Interviewer: The target is a MafI family immunity protein, with this sequence: MINQRIYDFGRKFSGRLENSVIDGALNYIDYGESALAFEILCDHLLEHDVVLDSKEYDEIMELISHLGLDPERPPFIHLADLRI

The starting binder is a nanobody, numbered sequentially rather than by an antibody scheme: EVQLVESGGGLVKPGGSLRLSCAASGFTLSTYVNFWFRQAPGKEREFVSAISKDGLTNYADSVKGRFTISRDNAKNSLYLQMNSLRAEDTAVYYCVTGERRGGPFTFYWGQGTLVTVSS

A model of the two together, with the target as the first chain:
């Protein structure tokens, strides 16, 4: 289920993002705004310079595709800059 | 002059512990993301750990639960506590500072300190 995948992805960043930041984004899922929740999570990764490994980056790209979002638009186009 | 100077490397037996230090001068560590990278002989440089400007930490899977990054802002110093060391942890360890200005990280590297884990 896509909503559970977004929750699980966001929780992966506990300790790397403030929990209040994660919770604020994930709360949008409860109001039917899963794509917005995911976009906000990605914005926070960029804002806080959170480094991504290849597996995390691949998960982001899969979620973008599943949600019907455009990987060539902000914030998604910039996420490759966080790869280590 | 901007400098990152690592220390604390050495020879240690498997299962042992070692604490690396990195003293920064000429700039404030906490205004950047700080990293430990390592390079084993014949291999590419590999991410080990990062600490954000706000003190939040990230670790490579291979070191999670064994290594702890920390920063002492009063001493302008970065640390890596390495526990349960294994032979595959043998490498030159680098203190690294990185920033982004709307693009990929730009890195400033220290000279490195050698860690050898051997029986």
């Amino acid at each position: 289920m896509i909503n559970q995948r977004i929750y699980d992805f966001g929780r992966k960043f506990s300790g790397r993002l403030e929990n209040s930041v994660i919770d604020g984004a994930l709360n949008y899922i409860d109001y039917g705004e899963s794509a917005l929740a995911f976009e906000i999570l990605c914005d926070h990764l960029l804002e806080h310079d959170v480094v991504l490994d290849s597996k995390e980056y691949d998960e982001i790209m899969e979620l973008i595709s599943h949600l019907g979002l455009d990987p060539e638009r902000p914030p998604f186009i910039h996420l490759a800059d966080l790869r280590i | 002059e901007v400098q990152l100077v690592e220390s604390g490397g050495g020879l240690v037996k498997p299962g042992g512990s070692l604490r690396l230090s990195c003293a920064a001068s000429g700039f404030t560590l906490s205004t950047y993301v700080n990293f430990w990278f390592r390079q084993a002989p014949g291999k590419e440089r590999e991410f080990v750990s990062a600490i954000s400007k706000d003190g939040l930490t990230n670790y490579a899977d291979s070191v999670k639960g064994r290594f702890t990054i920390s920063r002492d802002n009063a001493k302008n110093s970065l640390y890596l506590q390495m526990n349960s060391l294994r032979a595959e942890d043998t490498a030159v360890y680098y203190c690294v500072t990185g920033e982004r200005r709307g693009g990929p990280f730009t890195f400033y590297w220290g000279q490195g300190t050698l860690v050898t884990v051997s029986s």

Designer: Nothing here is measured; every structure and every effect on binding is a model's prediction.

Interviewer: Is the binder's F105N variant predicted to bind more strongly than its parent, the starting design?

Designer: No, much more weakly. In the parent, F105 in CDR3 rests against the target's D49 and V51. With asparagine there, the model cannot place the binder reliably, so there are no new contacts to read. A small polar amide is probably a poor substitute for a broad aromatic ring over the hydrophobic valine.

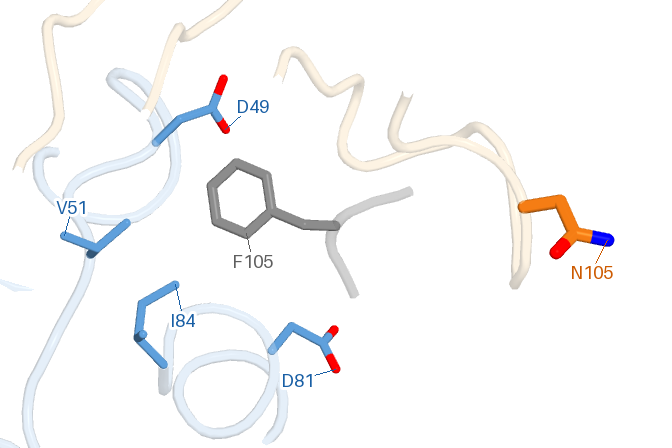
F105N laid onto the parent's pose, with the old side chain gray, the new one orange, and target residues D49, V51, D81 and I84 blue. Throughout, dashed lines are the polar contacts of just the one model drawn; the description keeps to bonds found in a majority of the models.

Interviewer: What's the verdict on R100I?

Designer: Unfavourable, with far weaker predicted binding. R100, also in CDR3, forms a salt bridge with target D49, hydrogen-bonds to the backbone of target L46 and lies against target L82. The variant has no dependable pose. Isoleucine might suit the leucine, but it has neither a charge nor a side-chain hydrogen-bond donor, which likely explains the loss.

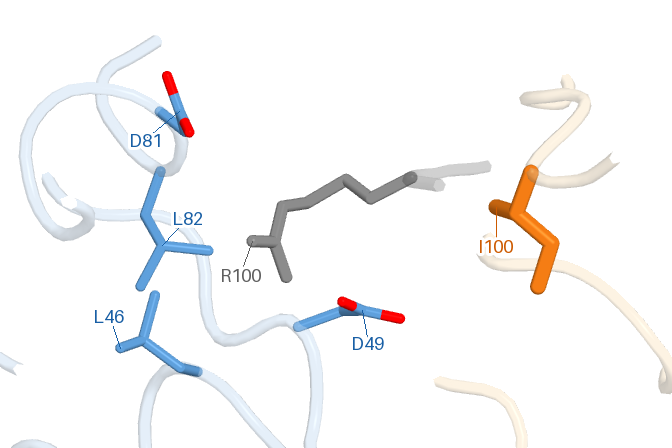
R100I overlaid on the parent's pose, beside target L46, D49, D81 and L82.

Interviewer: Would R100H likely compromise the binder's hold on the target?

Designer: Yes, the prediction is that it would, severely. No clear binding arrangement emerges. Histidine can donate a hydrogen bond, but it is shorter than arginine and mostly uncharged at neutral pH, so it presumably cannot reproduce the links to target D49 and L46.

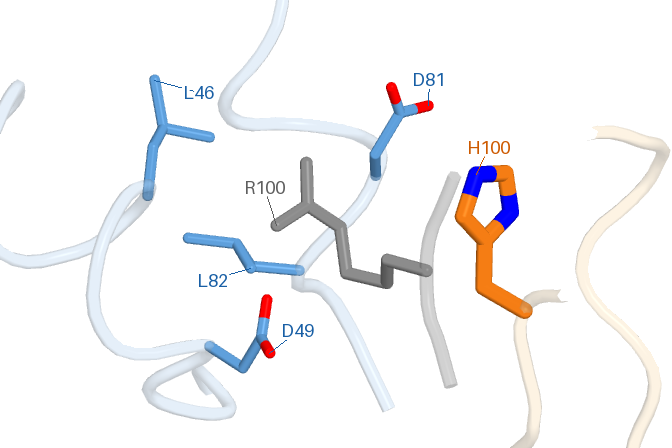
R100H superimposed on the parent's pose, with target L46, D49, D81 and L82.

Interviewer: How should L56Q be ranked against the parent in binding the target?

Designer: Below it, as modelled. L56 sits in CDR2, against a target loop at G15, R16 and L17. Glutamine offers similar bulk with a polar tip, and the binder's placement becomes uncertain. That suggests this stretch of loop is better covered by a nonpolar side chain.

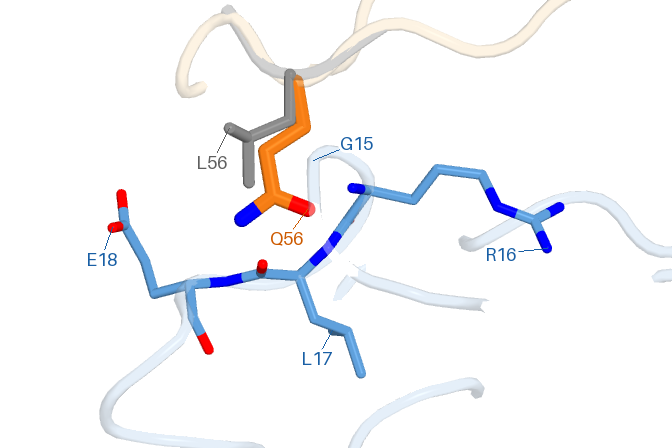
L56Q set onto the parent's pose, next to target G15, R16, L17 and E18.

Interviewer: Is the P104L variant a stronger binder than the parent?

Designer: No, it is predicted to be far weaker. P104 in CDR3 leans on target D81, and the leucine variant yields no trustworthy pose. Proline's ring restricts the backbone, so the mutation may disturb the loop shape that presents the binder's R100 and F105.

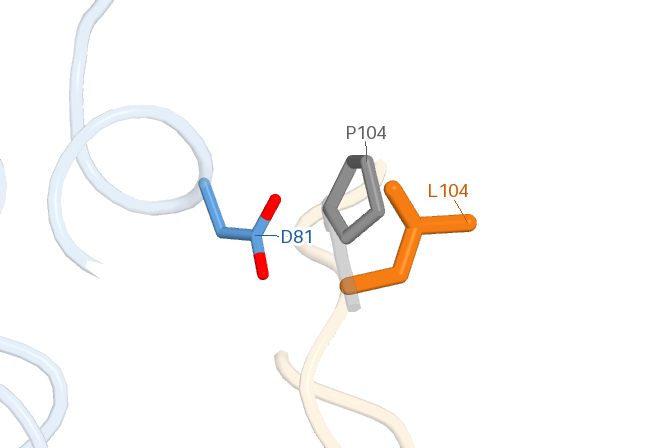
Close-up of P104L with target D81.

Interviewer: What's the verdict on L56D?

Designer: Unfavourable: computed binding drops sharply, and the model settles on no arrangement. Where leucine covers target G15 through L17, aspartate brings a short, charged group that is costly to remove from water. The positive charge of target R16 is nearby, but apparently does not compensate.

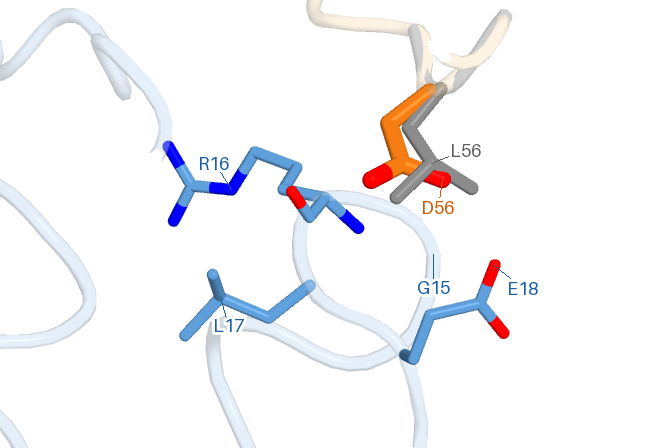
L56D laid onto the parent's pose, with target G15, R16, L17 and E18.

Interviewer: Would S52K/N58S/G98A likely compromise the hold?

Designer: Yes, a weaker hold is expected. In CDR2, N58 lies against target R16 and hydrogen-bonds both to it and to the backbone of target V51. The binder's S52, in CDR2, and G98, in CDR3, make no consistent contact. Serine may be too short to replace N58, but the pose is unresolved and the mutations arrive together, so none can be singled out.

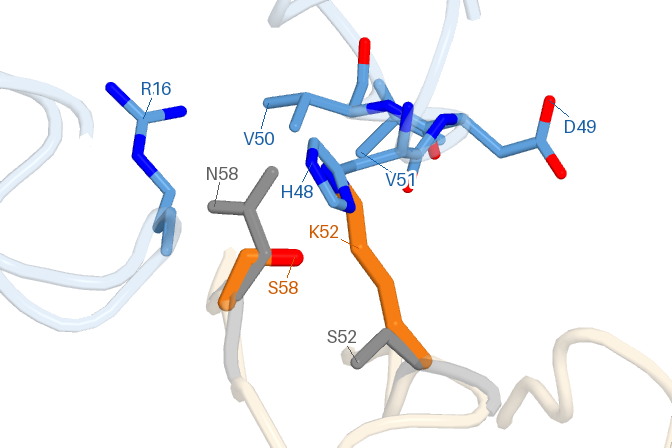
N58S and S52K overlaid on the parent's pose, with target R16, H48, D49, V50 and V51.

Interviewer: Where should P104K rank against the parent?

Designer: Far below it in predicted binding. Lysine could in principle pair with target D81, which the proline touches, yet no convincing complex forms in the model. As with leucine, losing proline's compact, rigid shape seems to outweigh anything the new side chain offers.

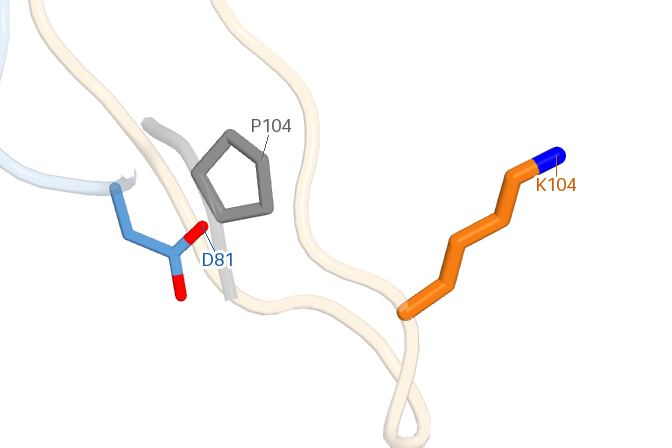
P104K superimposed on the parent's pose, near target D81.

Interviewer: Does R100K make a stronger binder than the parent?

Designer: No, a much weaker one by prediction, with no reliable placement. Lysine keeps the positive charge, so charge alone looks insufficient. Arginine's flat guanidinium group donates hydrogen bonds in several directions, which may be what lets it engage target D49 and the L46 backbone together.

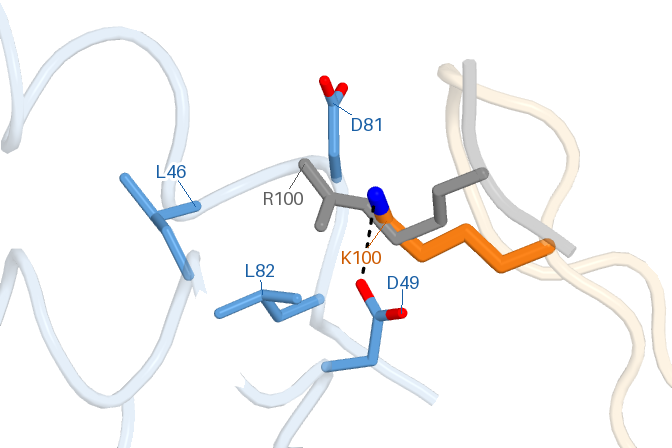
Close-up of R100K with target L46, D49, D81 and L82.

Interviewer: And the verdict on L56S?

Designer: Unfavourable, with a large loss of modelled binding. The pose is again uncertain, but serine is small and polar, and probably leaves bare much of the target's G15 to L17 stretch. Glutamine's milder loss would fit with its keeping more of leucine's bulk.

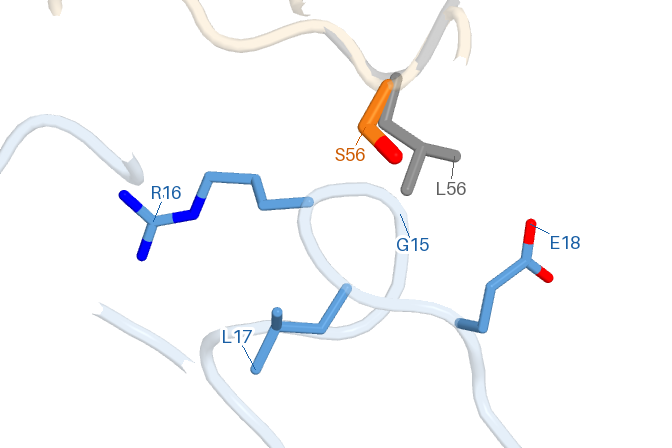
L56S set onto the parent's pose, beside target G15, R16, L17 and E18.

Interviewer: Would D54H likely loosen the binder's hold?

Designer: Unlikely; the predicted hold stays about the same. D54 in CDR2 only grazes target H48, and histidine does likewise. Such a marginal contact seems indifferent to the change in charge and shape. The mutation is not kept, and the starting design remains the parent.

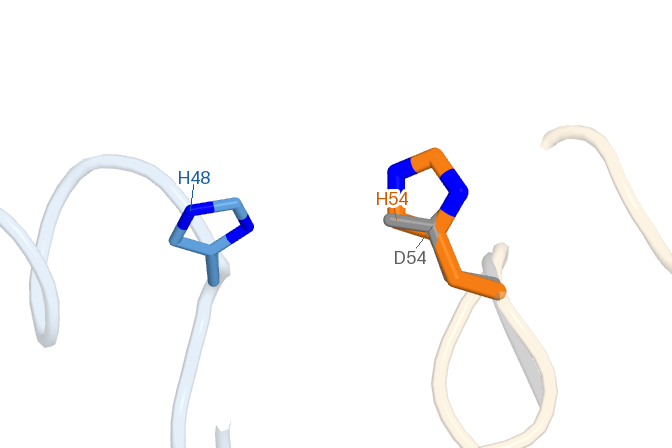
Close-up of D54H with target H48.

Interviewer: How should T31N/S52N/E99I be ranked against the parent?

Designer: Far above it in predicted binding, and it becomes the new parent. Where S52 has no lasting contact, N52 hydrogen-bonds to the backbone of target R16, plausibly because its amide reaches farther. Position 31 in CDR1 and position 99 in CDR3 have no steady partner before or after.

The interface also shifts elsewhere. The binder's N58 gains a hydrogen bond to the backbone of target G15 and gives up the one to R16. Binder F105 forms a backbone-to-backbone hydrogen bond with target D81, and binder F107 settles against target V51, while framework residue F47 leaves target V51 and I84. N52 is the visible new link, but this step cannot divide the credit among the mutations.

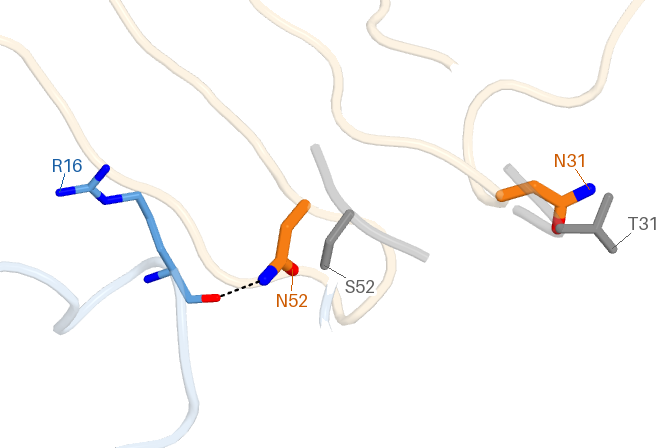
Close-up of S52N and T31N with target R16.

Interviewer: Is L56Q/T57Q/F105G a stronger binder than this new parent?

Designer: No, it is computed to be far weaker, and its position on the target is unresolved. In the parent, L56 covers target G15 through E18, while its neighbour T57 just brushes G15. F105 lies against target D49, V51 and L82, besides its backbone bond to D81. Glycine removes that ring and may slacken CDR3. Earlier steps make positions 56 and 105 the suspects, though T57Q's share is unknown.

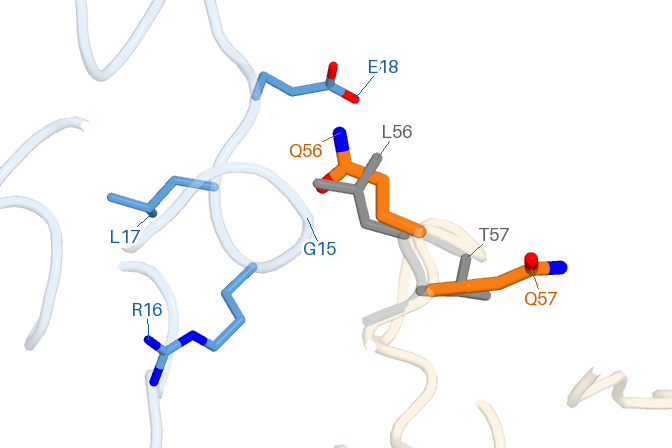
L56Q and T57Q laid onto the parent's pose, with target G15, R16, L17 and E18.

Interviewer: What's the verdict on P104I?

Designer: Unfavourable, with much weaker binding expected. P104 still meets target D81 in this parent, whereas the isoleucine variant cannot be placed with confidence. With leucine, lysine and isoleucine all faring badly, the likeliest requirement is proline's own geometry.

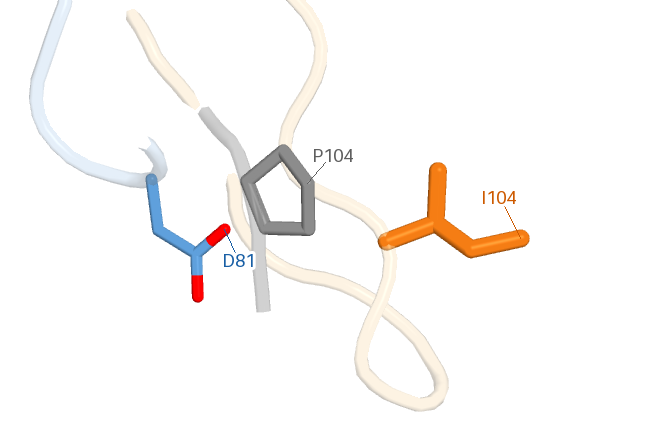
P104I overlaid on the parent's pose, near target D81.

Interviewer: Would R101S likely compromise the hold?

Designer: Unlikely; the hold is predicted to tighten, and the mutation is carried forward into the parent. Neither arginine nor serine at this CDR3 position keeps up any contact with the target, so the contacts don't explain the gain. Removing a long, charged neighbour of R100 might help the loop settle, but that is conjecture.

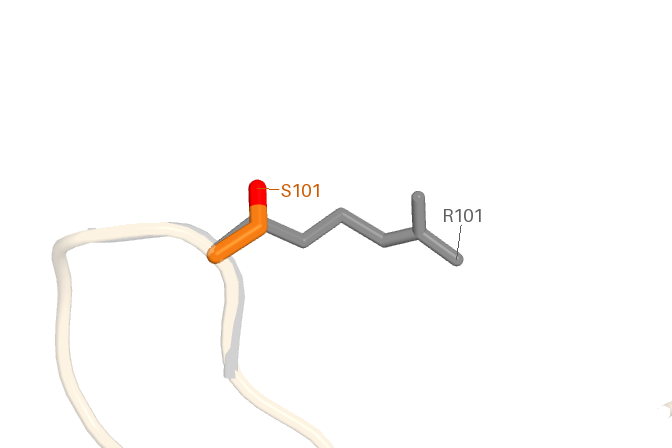
Close-up of R101S, with no target residue near enough to be drawn.

Interviewer: How should F35Y/F105Y/F107Y rank against the parent?

Designer: Far below it, by prediction. F35 in CDR1 and F105 and F107 in CDR3 all converge on target V51. F105 also meets target D49 and L82, and F107 meets target I84. Each tyrosine adds a hydroxyl that needs room and a hydrogen-bond partner, which this largely hydrophobic patch may not provide. With no credible pose for the variant, it is unclear which substitution does the harm.

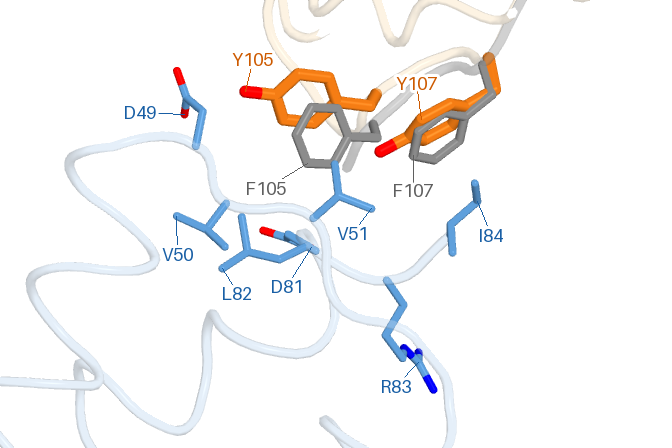
F105Y and F107Y superimposed on the parent's pose, with target D49 to V51 and D81 to I84.

Interviewer: Is N52G/N58S/G98A a stronger binder than the parent?

Designer: No, far weaker in the model. Glycine at 52 loses the hydrogen bond to the backbone of target R16. N58 bonds to the backbone of target G15 and rests on G15 and R16, whereas serine only skims R16. The new A98 lightly touches target V51. At target D49, the binder's K53 gains packing and R100 loses it. Losing both asparagines' grip on the target backbone is a plausible cause, though no mutation is isolated here.

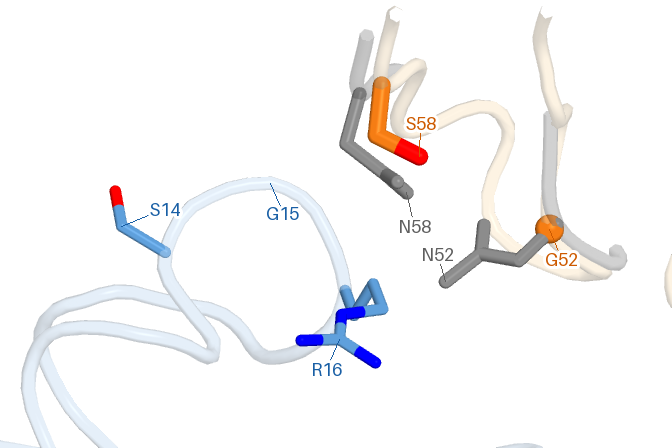
Close-up of N58S and N52G with target S14, G15 and R16.

Interviewer: What's the verdict on L56I?

Designer: Unfavourable: predicted binding falls steeply. Leucine in this parent reaches target G15, L17 and E18, while isoleucine keeps only G15. The hydrogen bonds from the binder's N52 and N58 to the backbone of target R16 and G15 disappear too. Isoleucine is just as large and hydrophobic, but branches closer to the backbone, so leucine's shape probably helps seat CDR2 as a whole.

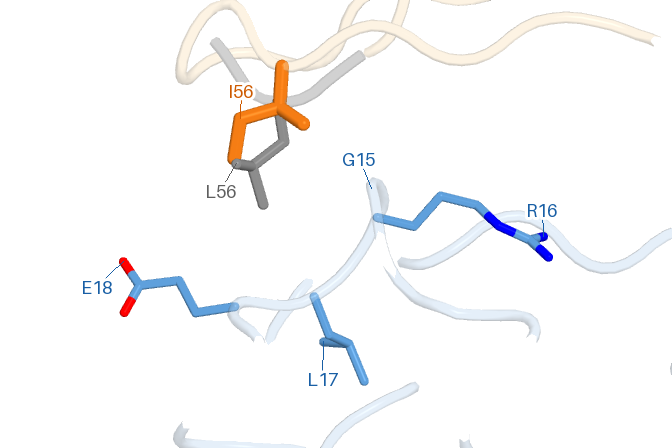
Close-up of L56I with target G15, R16, L17 and E18.

Interviewer: Would F107L likely compromise the binder's hold?

Designer: Yes, and greatly, according to the prediction. F107 lies against target V51 and I84, but leucine maintains no contact with the target. The binder's N58 also loses its bond to the backbone of target G15. The smaller side chain seems unable to span the gap that the ring fills.

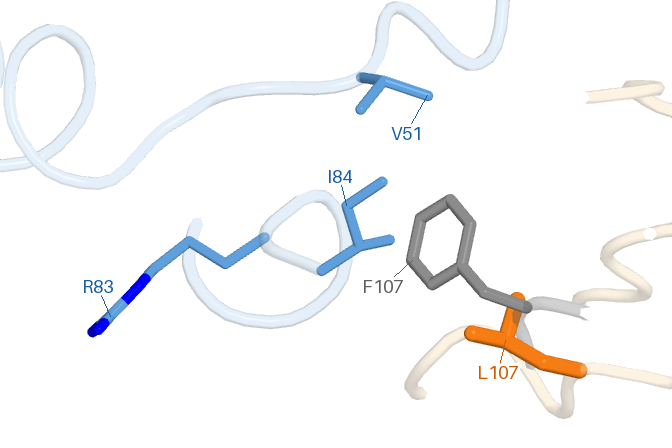
Close-up of F107L with target V51, R83 and I84.

Interviewer: Which design comes out best overall?

Designer: The one carrying T31N/S52N/E99I and R101S. It is predicted to bind far better than the starting design, with a confidently modelled interface. Its sequence is: EVQLVESGGGLVKPGGSLRLSCAASGFTLSNYVNFWFRQAPGKEREFVSAINKDGLTNYADSVKGRFTISRDNAKNSLYLQMNSLRAEDTAVYYCVTGIRSGGPFTFYWGQGTLVTVSS

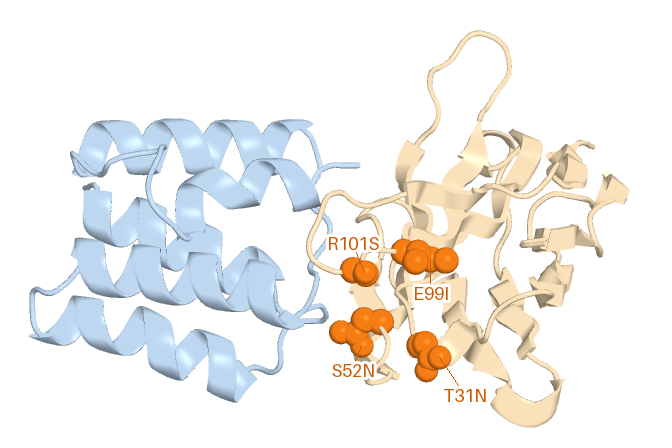
The whole final complex, with the target pale blue, the binder pale orange, and side chains that differ from the start as orange spheres.

Interviewer: So what does this target want from a binder?

Designer: The predictions favour phenylalanines over the target's hydrophobic V51 and I84: binder F35, F105 and F107 on the valine, and F107 and framework F37 on the isoleucine. Target D49 takes salt bridges from binder K53 and R100, and position 100 appears to need arginine itself, which also reaches the backbone of target L46. Proline is preferred at 104, against target D81. Along the target's G15 to E18 loop, the favoured arrangement is leucine at binder position 56, with asparagines at 52 and 58 bonding to the target backbone.

They argue against making 56 or 105 polar, replacing P104, or turning F35, F105 and F107 into tyrosines together. Even conservative swaps such as R100K, L56I and F107L carry large predicted costs. The modelled gains come from keeping those core side chains and changing nearby positions that have no steady contact to begin with.